# Fitting a nanobody to a sulfur carrier protein

The target is the sulfur carrier subunit of molybdopterin synthase from the Asgard group, and the binder is a nanobody of 115 residues.

Target sequence: MTIKIEFRGPLESHGIQTTYHVDVQTRRRVRDVLDGLLQQNGGLEEIFSNLRTIEQNTMILLNEKDVTLFDGLDTKIEDGDNLLVLPLVHGG

Starting design: QVQLQESGGGLVQPGGSLRLSCAASGSGFSSYAMGWYRQPPGKQREWVATIIPNGDRFYADSVKGRFAISRDNAKNTVYLQMNDLKPEDTAVYYCNARRGGTNSWGQGTQVTVSS

Modelled complex:
Amino acid sequence: MTIKIEFRGPLESHGIQTTYHVDVQTRRRVRDVLDGLLQQNGGLEEIFSNLRTIEQNTMILLNEKDVTLFDGLDTKIEDGDNLLVLPLVHGG
Amino acid sequence: QVQLQESGGGLVQPGGSLRLSCAASGSGFSSYAMGWYRQPPGKQREWVATIIPNGDRFYADSVKGRFAISRDNAKNTVYLQMNDLKPEDTAVYYCNARRGGTNSWGQGTQVTVSS
Repeated sequence: MTIKIEFRGPLESHGIQTTYHVDVQTRRRVRDVLDGLLQQNGGLEEIFSNLRTIEQNTMILLNEKDVTLFDGLDTKIEDGDNLLVLPLVHGG
Repeated sequence: QVQLQESGGGLVQPGGSLRLSCAASGSGFSSYAMGWYRQPPGKQREWVATIIPNGDRFYADSVKGRFAISRDNAKNTVYLQMNDLKPEDTAVYYCNARRGGTNSWGQGTQVTVSS
């Protein structure tokens, strides 16, 4: 199961990769995917720190659907999903 | 702690335009990410557009090039200019204010696109 994850905003100005394609066979929730990306990508972790900071400072869209209208970070993901992470505040 | 009131909805023909307004009361308007969502008949509420404090704007693919979000911090107001309206744009449109992981919502304004 593969999904696309796109970060908008500060990553481009910091020269950090903004688009990720992730195999999620062991990760079934939005939080699982984001936590894995943070653990594997020091640049992302430096900008966002942790899931709590992401929840507070970004809007997370699963197939253009705001996860706060569903199960939040516990929203389940499926093959071919697109996850868009938009800033709510300007970091840089 | 912010209260939101939408206006500007109505009946419009396909291809027409409407401008929605959302007036905010309370403190700190300039620090909120402001947005528009919509709920089509029988469907879940969906995201339309967001403008963040620095003025950056983001849109759902279905409205890019047709809708424009803007804000006026002096008037505590966010706007949605809707052009080239289509029947599938028919929905109740909601204003949203987001800060620190919390959402505030208005009561909604009806937009109906019909011949």

Every structure and binding outcome here comes from computation, and none from measurement. Residues are numbered sequentially along each chain, not by an antibody scheme.

The starting design meets the target with its framework and all three binding loops, CDR1 to CDR3. In the framework, Trp47 lies against target Met59, Leu61 and Leu86, while Tyr37, Arg45 and Trp105 gather around target Leu69. In CDR2, Ile52 and Phe58 cover the target's stretch from Leu86 to Leu88, and CDR3 reaches target Gln56, Asp66 and Thr68. Each variant is built from and compared with the best design so far, called the working design.

## The CDR2 and CDR3 loops

Q: Will the target be bound less tightly after changing proline 53 to isoleucine, arginine 98 to glycine and glycine 101 to asparagine?

A: Yes, far less tightly, by prediction. Beforehand, binder Arg98 forms a salt bridge with target Asp66, Gly101 shares a backbone hydrogen bond with target Gln56, and Pro53 grazes target Leu88. The variant cannot be placed reliably on the target, and this result alone cannot assign the loss to any one change.

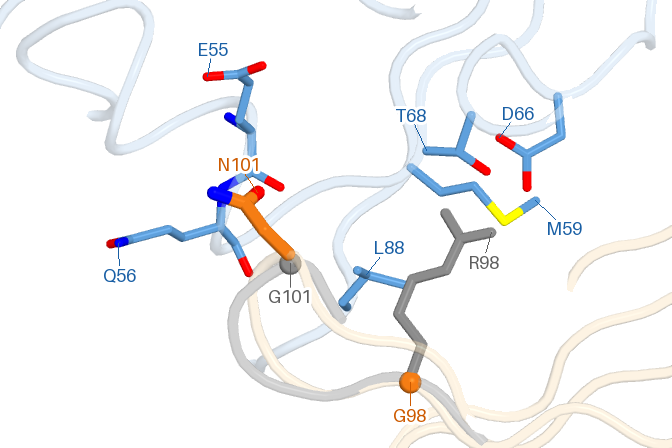
Arginine 98 to glycine and glycine 101 to asparagine, laid onto the earlier pose near target Gln56 and Asp66, with old side chains gray, new ones orange and target residues blue. Dashes in these pictures mark polar contacts in a single prediction; a bond that most other predictions lack is treated as absent in the text.

Q: Does changing glycine 100 to serine affect binding?

A: It doesn't appear to in the prediction. Gly100 only brushes target Gln56, whereas serine hydrogen-bonds to that residue's backbone. Binder Gly101 loses its own bond to Gln56, so the two effects may cancel. Glycine stays.

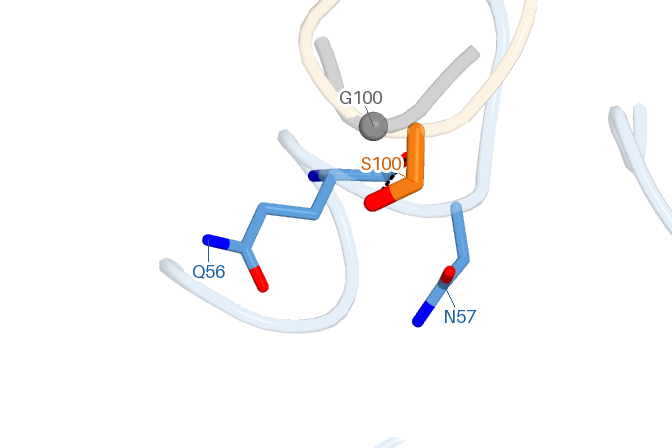
Glycine 100 to serine, beside target Gln56 and Asn57.

Q: Is isoleucine 52 to valine a gain, a loss or neutral for binding?

A: Neutral, as computed. The shorter side chain keeps target Leu88 but no longer reaches Pro87, and binder Trp47 loses target Leu86. These contacts seem to matter little here, and isoleucine stays.

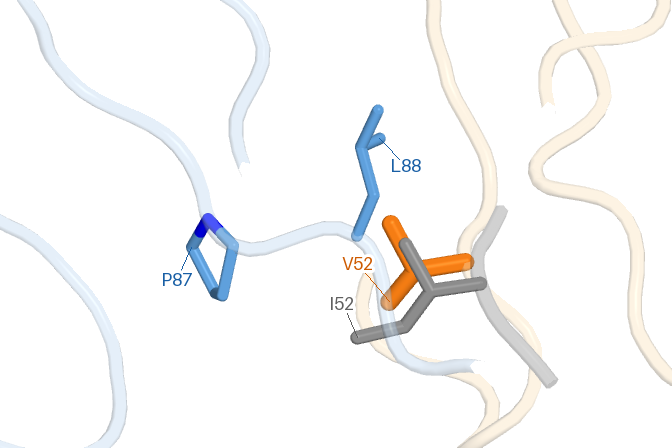
Isoleucine 52 to valine, beside target Pro87 and Leu88.

Q: How does arginine 98 to leucine compare with the working design?

A: It is predicted to underperform by a wide margin. Arginine pairs with target Asp66, hydrogen-bonds to Thr68 and rests against Met59 and Leu88. Leucine can supply neither polar interaction, which may be why no dependable binding arrangement emerges. Arginine stays.

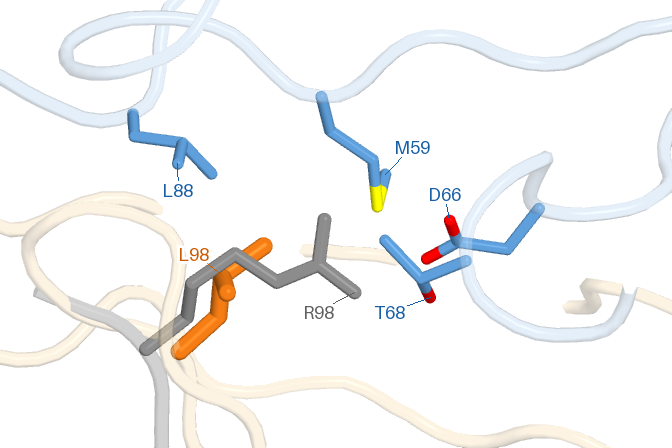
Arginine 98 to leucine, with target Met59, Asp66, Thr68 and Leu88.

## CDR2 and the target's C-terminal stretch

Q: Does changing proline 53 to tyrosine improve binding?

A: Yes, predicted binding improves. Where proline hardly reaches target Leu88, tyrosine lies along Leu88, Val89 and His90. Its broad ring probably covers enough of this tail to outweigh the contacts that binder Trp47, Ile52 and Arg98 lose with target Leu86, Leu88 and Met59, respectively. Tyr53 joins the working design.

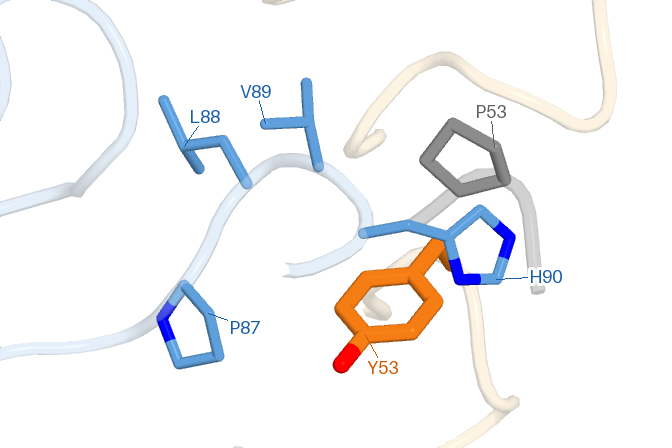
Proline 53 to tyrosine, beside target Leu88, Val89 and His90.

Q: What is the likely effect of phenylalanine 58 to tyrosine?

A: A gain in binding is predicted. Both rings sit against target Arg8 and Leu86, so the contacts do not explain the difference, though an added hydroxyl may suit the polar surroundings of an arginine. Tyr58 is carried forward.

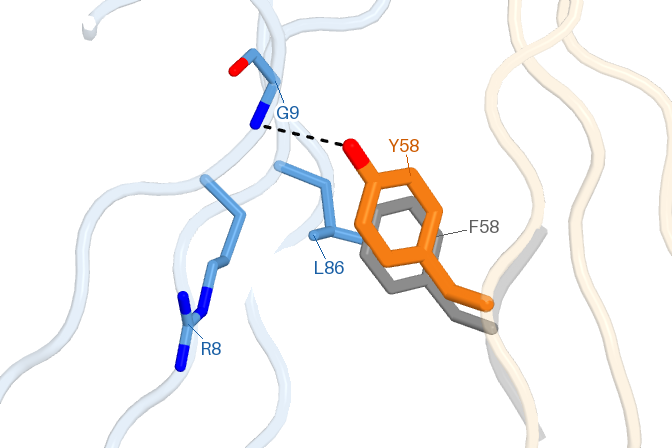
Phenylalanine 58 to tyrosine, beside target Arg8, Gly9 and Leu86.

Q: Will the target be held less tightly after changing arginine 57 to threonine?

A: No, about equally tightly in the model. Neither residue makes lasting contact with the target, which fits the lack of effect. The working design keeps arginine.

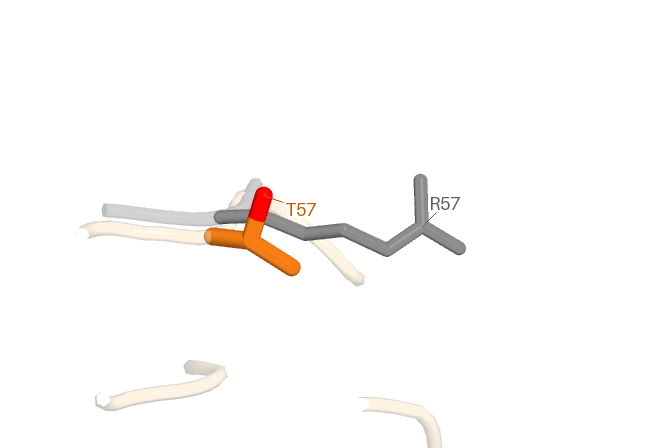
Arginine 57 to threonine, with no target residue near enough to draw.

Q: Is binding affected by changing asparagine 54 to leucine, tyrosine 58 to phenylalanine and tyrosine 59 to phenylalanine together?

A: It seems to be: predicted binding weakens sharply. The changed residues behave much as before, with position 54 making no stable contact, 58 against target Arg8 and Leu86, and 59 skimming target Glu64. Binder Tyr53, however, loses target Leu88. The variant also undoes the earlier gain at 58, so the blame may be shared. None of these changes is kept.

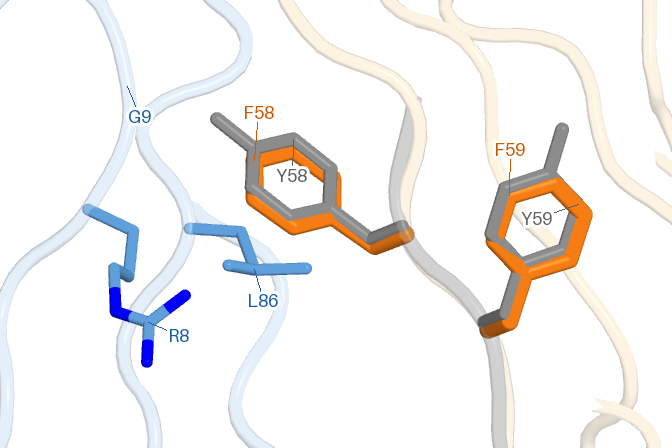
Tyrosine 58 to phenylalanine and tyrosine 59 to phenylalanine, with target Arg8, Gly9 and Leu86.

Q: Is asparagine 54 to leucine, on its own, a gain, a loss or neutral?

A: A large predicted loss. Asparagine has no regular partner on the target, while leucine meets target His90. Binder Tyr53 again loses target Leu88, suggesting that the new contact disturbs how the neighboring ring sits on the tail. Asparagine stays.

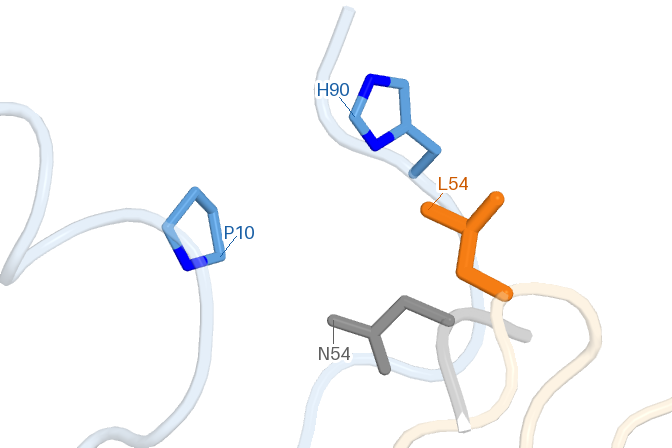
Asparagine 54 to leucine, near target Pro10 and His90.

Q: How does isoleucine 52 to proline measure up to the working design?

A: It probably matches it in predicted binding. Isoleucine now only skims target Pro87 and Leu88. Proline settles against Leu88, while binder Trp47 loses touch with target Glu64. The exchange looks even and is not adopted.

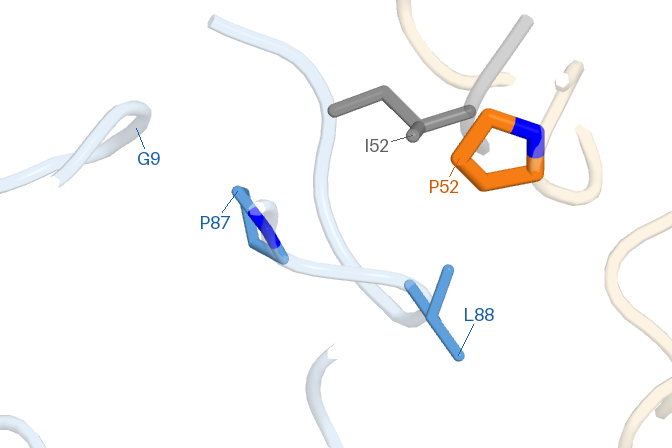
Isoleucine 52 to proline, near target Gly9, Pro87 and Leu88.

Q: Does changing asparagine 54 to isoleucine improve binding?

A: No, it makes computed binding much worse. Unlike asparagine, isoleucine presses against target Pro10. As with leucine, a side chain that reaches the target from here may shift the loop unfavorably, so the change is dropped.

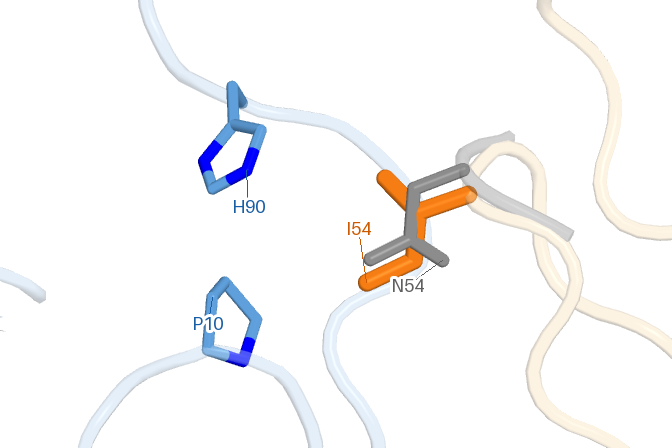
Asparagine 54 to isoleucine, near target Pro10 and His90.

Q: What is the likely effect of threonine 50 to lysine?

A: A large loss in binding is expected. Threonine touches target Met59, and lysine reaches both Met59 and Leu88. Placing a long, charged side chain among these hydrophobic residues probably costs more than the extra contact returns. Threonine stays.

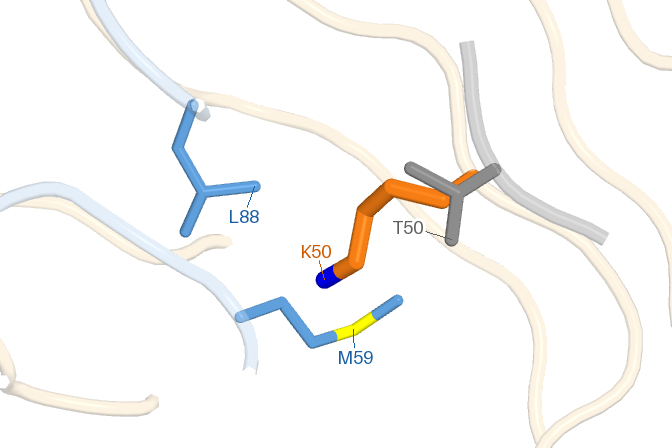
Threonine 50 to lysine, beside target Met59 and Leu88.

Q: Will the target be bound less tightly after changing asparagine 54 to valine?

A: No, about as tightly, by prediction. Like asparagine, valine makes no sustained contact, although binder Ile52 gains one with target Leu88. Valine is hydrophobic too, so the trouble with leucine and isoleucine is more plausibly their size. The working design is unchanged.

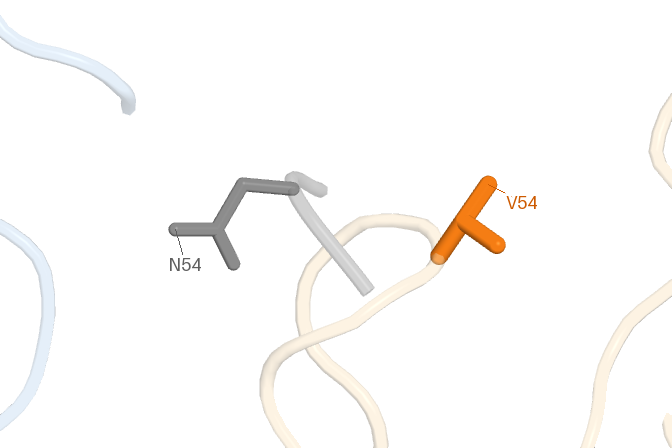
Asparagine 54 to valine, with the old binder laid onto the new pose and no target residue close enough to draw.

## Around target Asp66, Arg8 and Gln56

Q: Does changing arginine 98 to threonine affect how the nanobody binds?

A: It seems to: modelled binding weakens greatly. Threonine keeps the contact with target Leu88 but cannot form the salt bridge to Asp66, which points to the charge pair as arginine's main contribution. Arginine is retained.

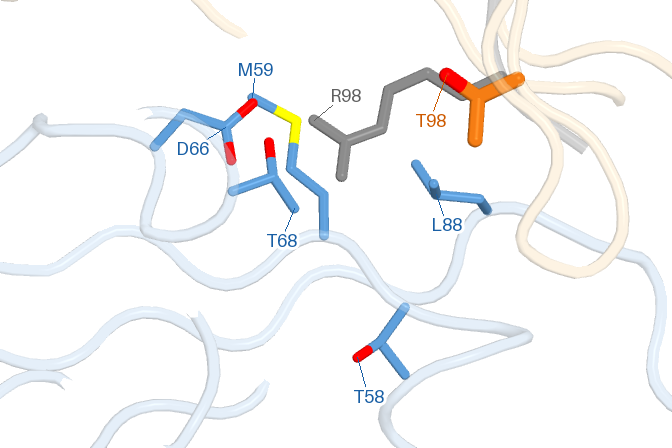
Arginine 98 to threonine, with target Met59, Asp66, Thr68 and Leu88.

Q: Is the combination of tyrosine 58 to glutamate, glycine 100 to lysine and glycine 101 to asparagine a gain, a loss or neutral?

A: A predicted gain. Glu58 keeps tyrosine's contacts with target Arg8 and Leu86, reaches Leu84, and uses its negative charge to form a salt bridge with Arg8. Lys100 leans on target Gln56, which glycine only grazes, while Asn101 gives up the backbone hydrogen bond to that residue.

Elsewhere, binder Thr50 and Ile52 pick up target Leu86 and Pro87, respectively, and binder Ala33 loses target Leu88. The new salt bridge is a plausible cause of the gain, but no variant isolates it. All three changes enter the working design.

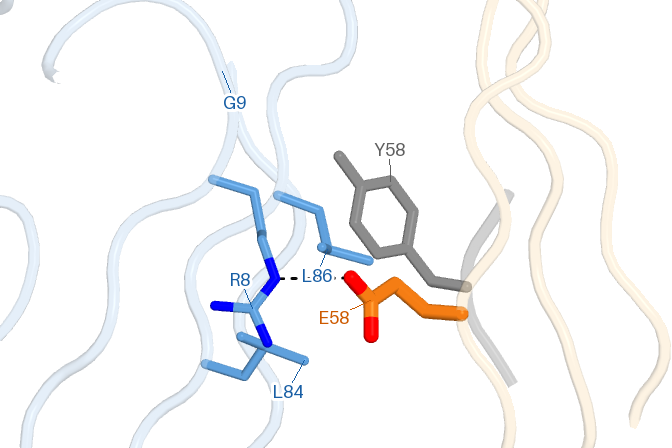
Tyrosine 58 to glutamate, beside target Arg8, Leu84 and Leu86.

Q: How does arginine 98 to tyrosine fare against the working design?

A: It is predicted to fall far short. Tyrosine keeps target Met59 and adds Thr68 and Leu88, but the salt bridge to Asp66 disappears. Binder Ala33, Asn101 and Asn103 gain contacts, while Arg45 and Lys100 lose theirs. Broader contact apparently cannot replace the charge pair, and arginine stays.

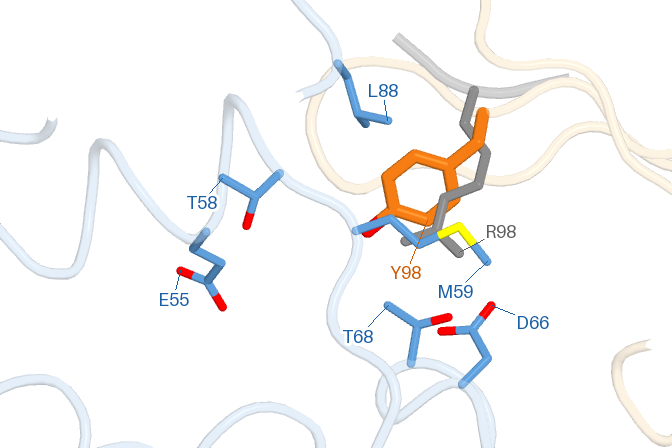
Arginine 98 to tyrosine, with target Met59, Asp66, Thr68 and Leu88.

## The whole interface

The best design overall carries proline 53 to tyrosine, phenylalanine 58 to glutamate, glycine 100 to lysine and glycine 101 to asparagine. It is predicted to bind far better than the starting design, and its interface is modelled with confidence.

Final design: QVQLQESGGGLVQPGGSLRLSCAASGSGFSSYAMGWYRQPPGKQREWVATIIYNGDREYADSVKGRFAISRDNAKNTVYLQMNDLKPEDTAVYYCNARRKNTNSWGQGTQVTVSS

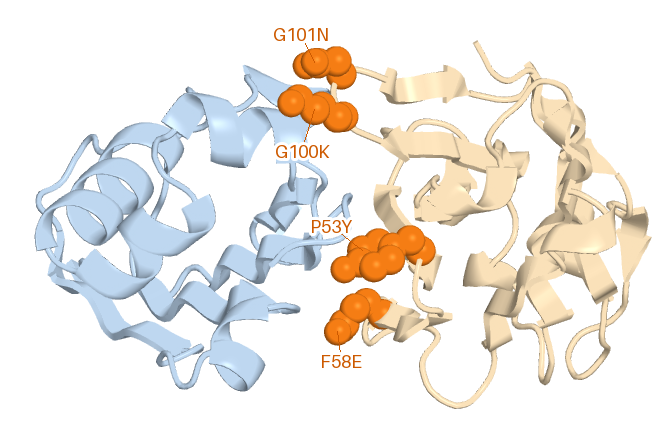
The final complex, with the target pale blue, the binder pale orange and side chains that differ from the start as orange spheres.

The predictions favor a binder that covers the target's hydrophobic surface and pairs with the charges around it. Binder position 98 calls for arginine facing target Asp66, since leucine, threonine and tyrosine each do far worse. At 53, tyrosine is favored, lying along target Leu88 to His90 and hydrogen-bonding to the backbone of Val89. At 58, tyrosine beats phenylalanine, and glutamate facing target Arg8 does better still when accompanied by binder Lys100 and Asn101.

The framework supplies much of the remaining contact: Trp47 covers target Met59 and Leu61, Tyr37 and Asp61 hydrogen-bond to target Asp66 and Glu64, respectively, and Tyr37, Arg45 and Trp105 surround target Leu69. No variant tests these binder positions.

Binder positions 52 and 57 tolerate the changes tried without gaining from them. The predictions argue against removing the positive charge at 98, putting lysine in place of the small threonine at 50, or placing leucine or isoleucine at 54, even where such changes add contact with the target.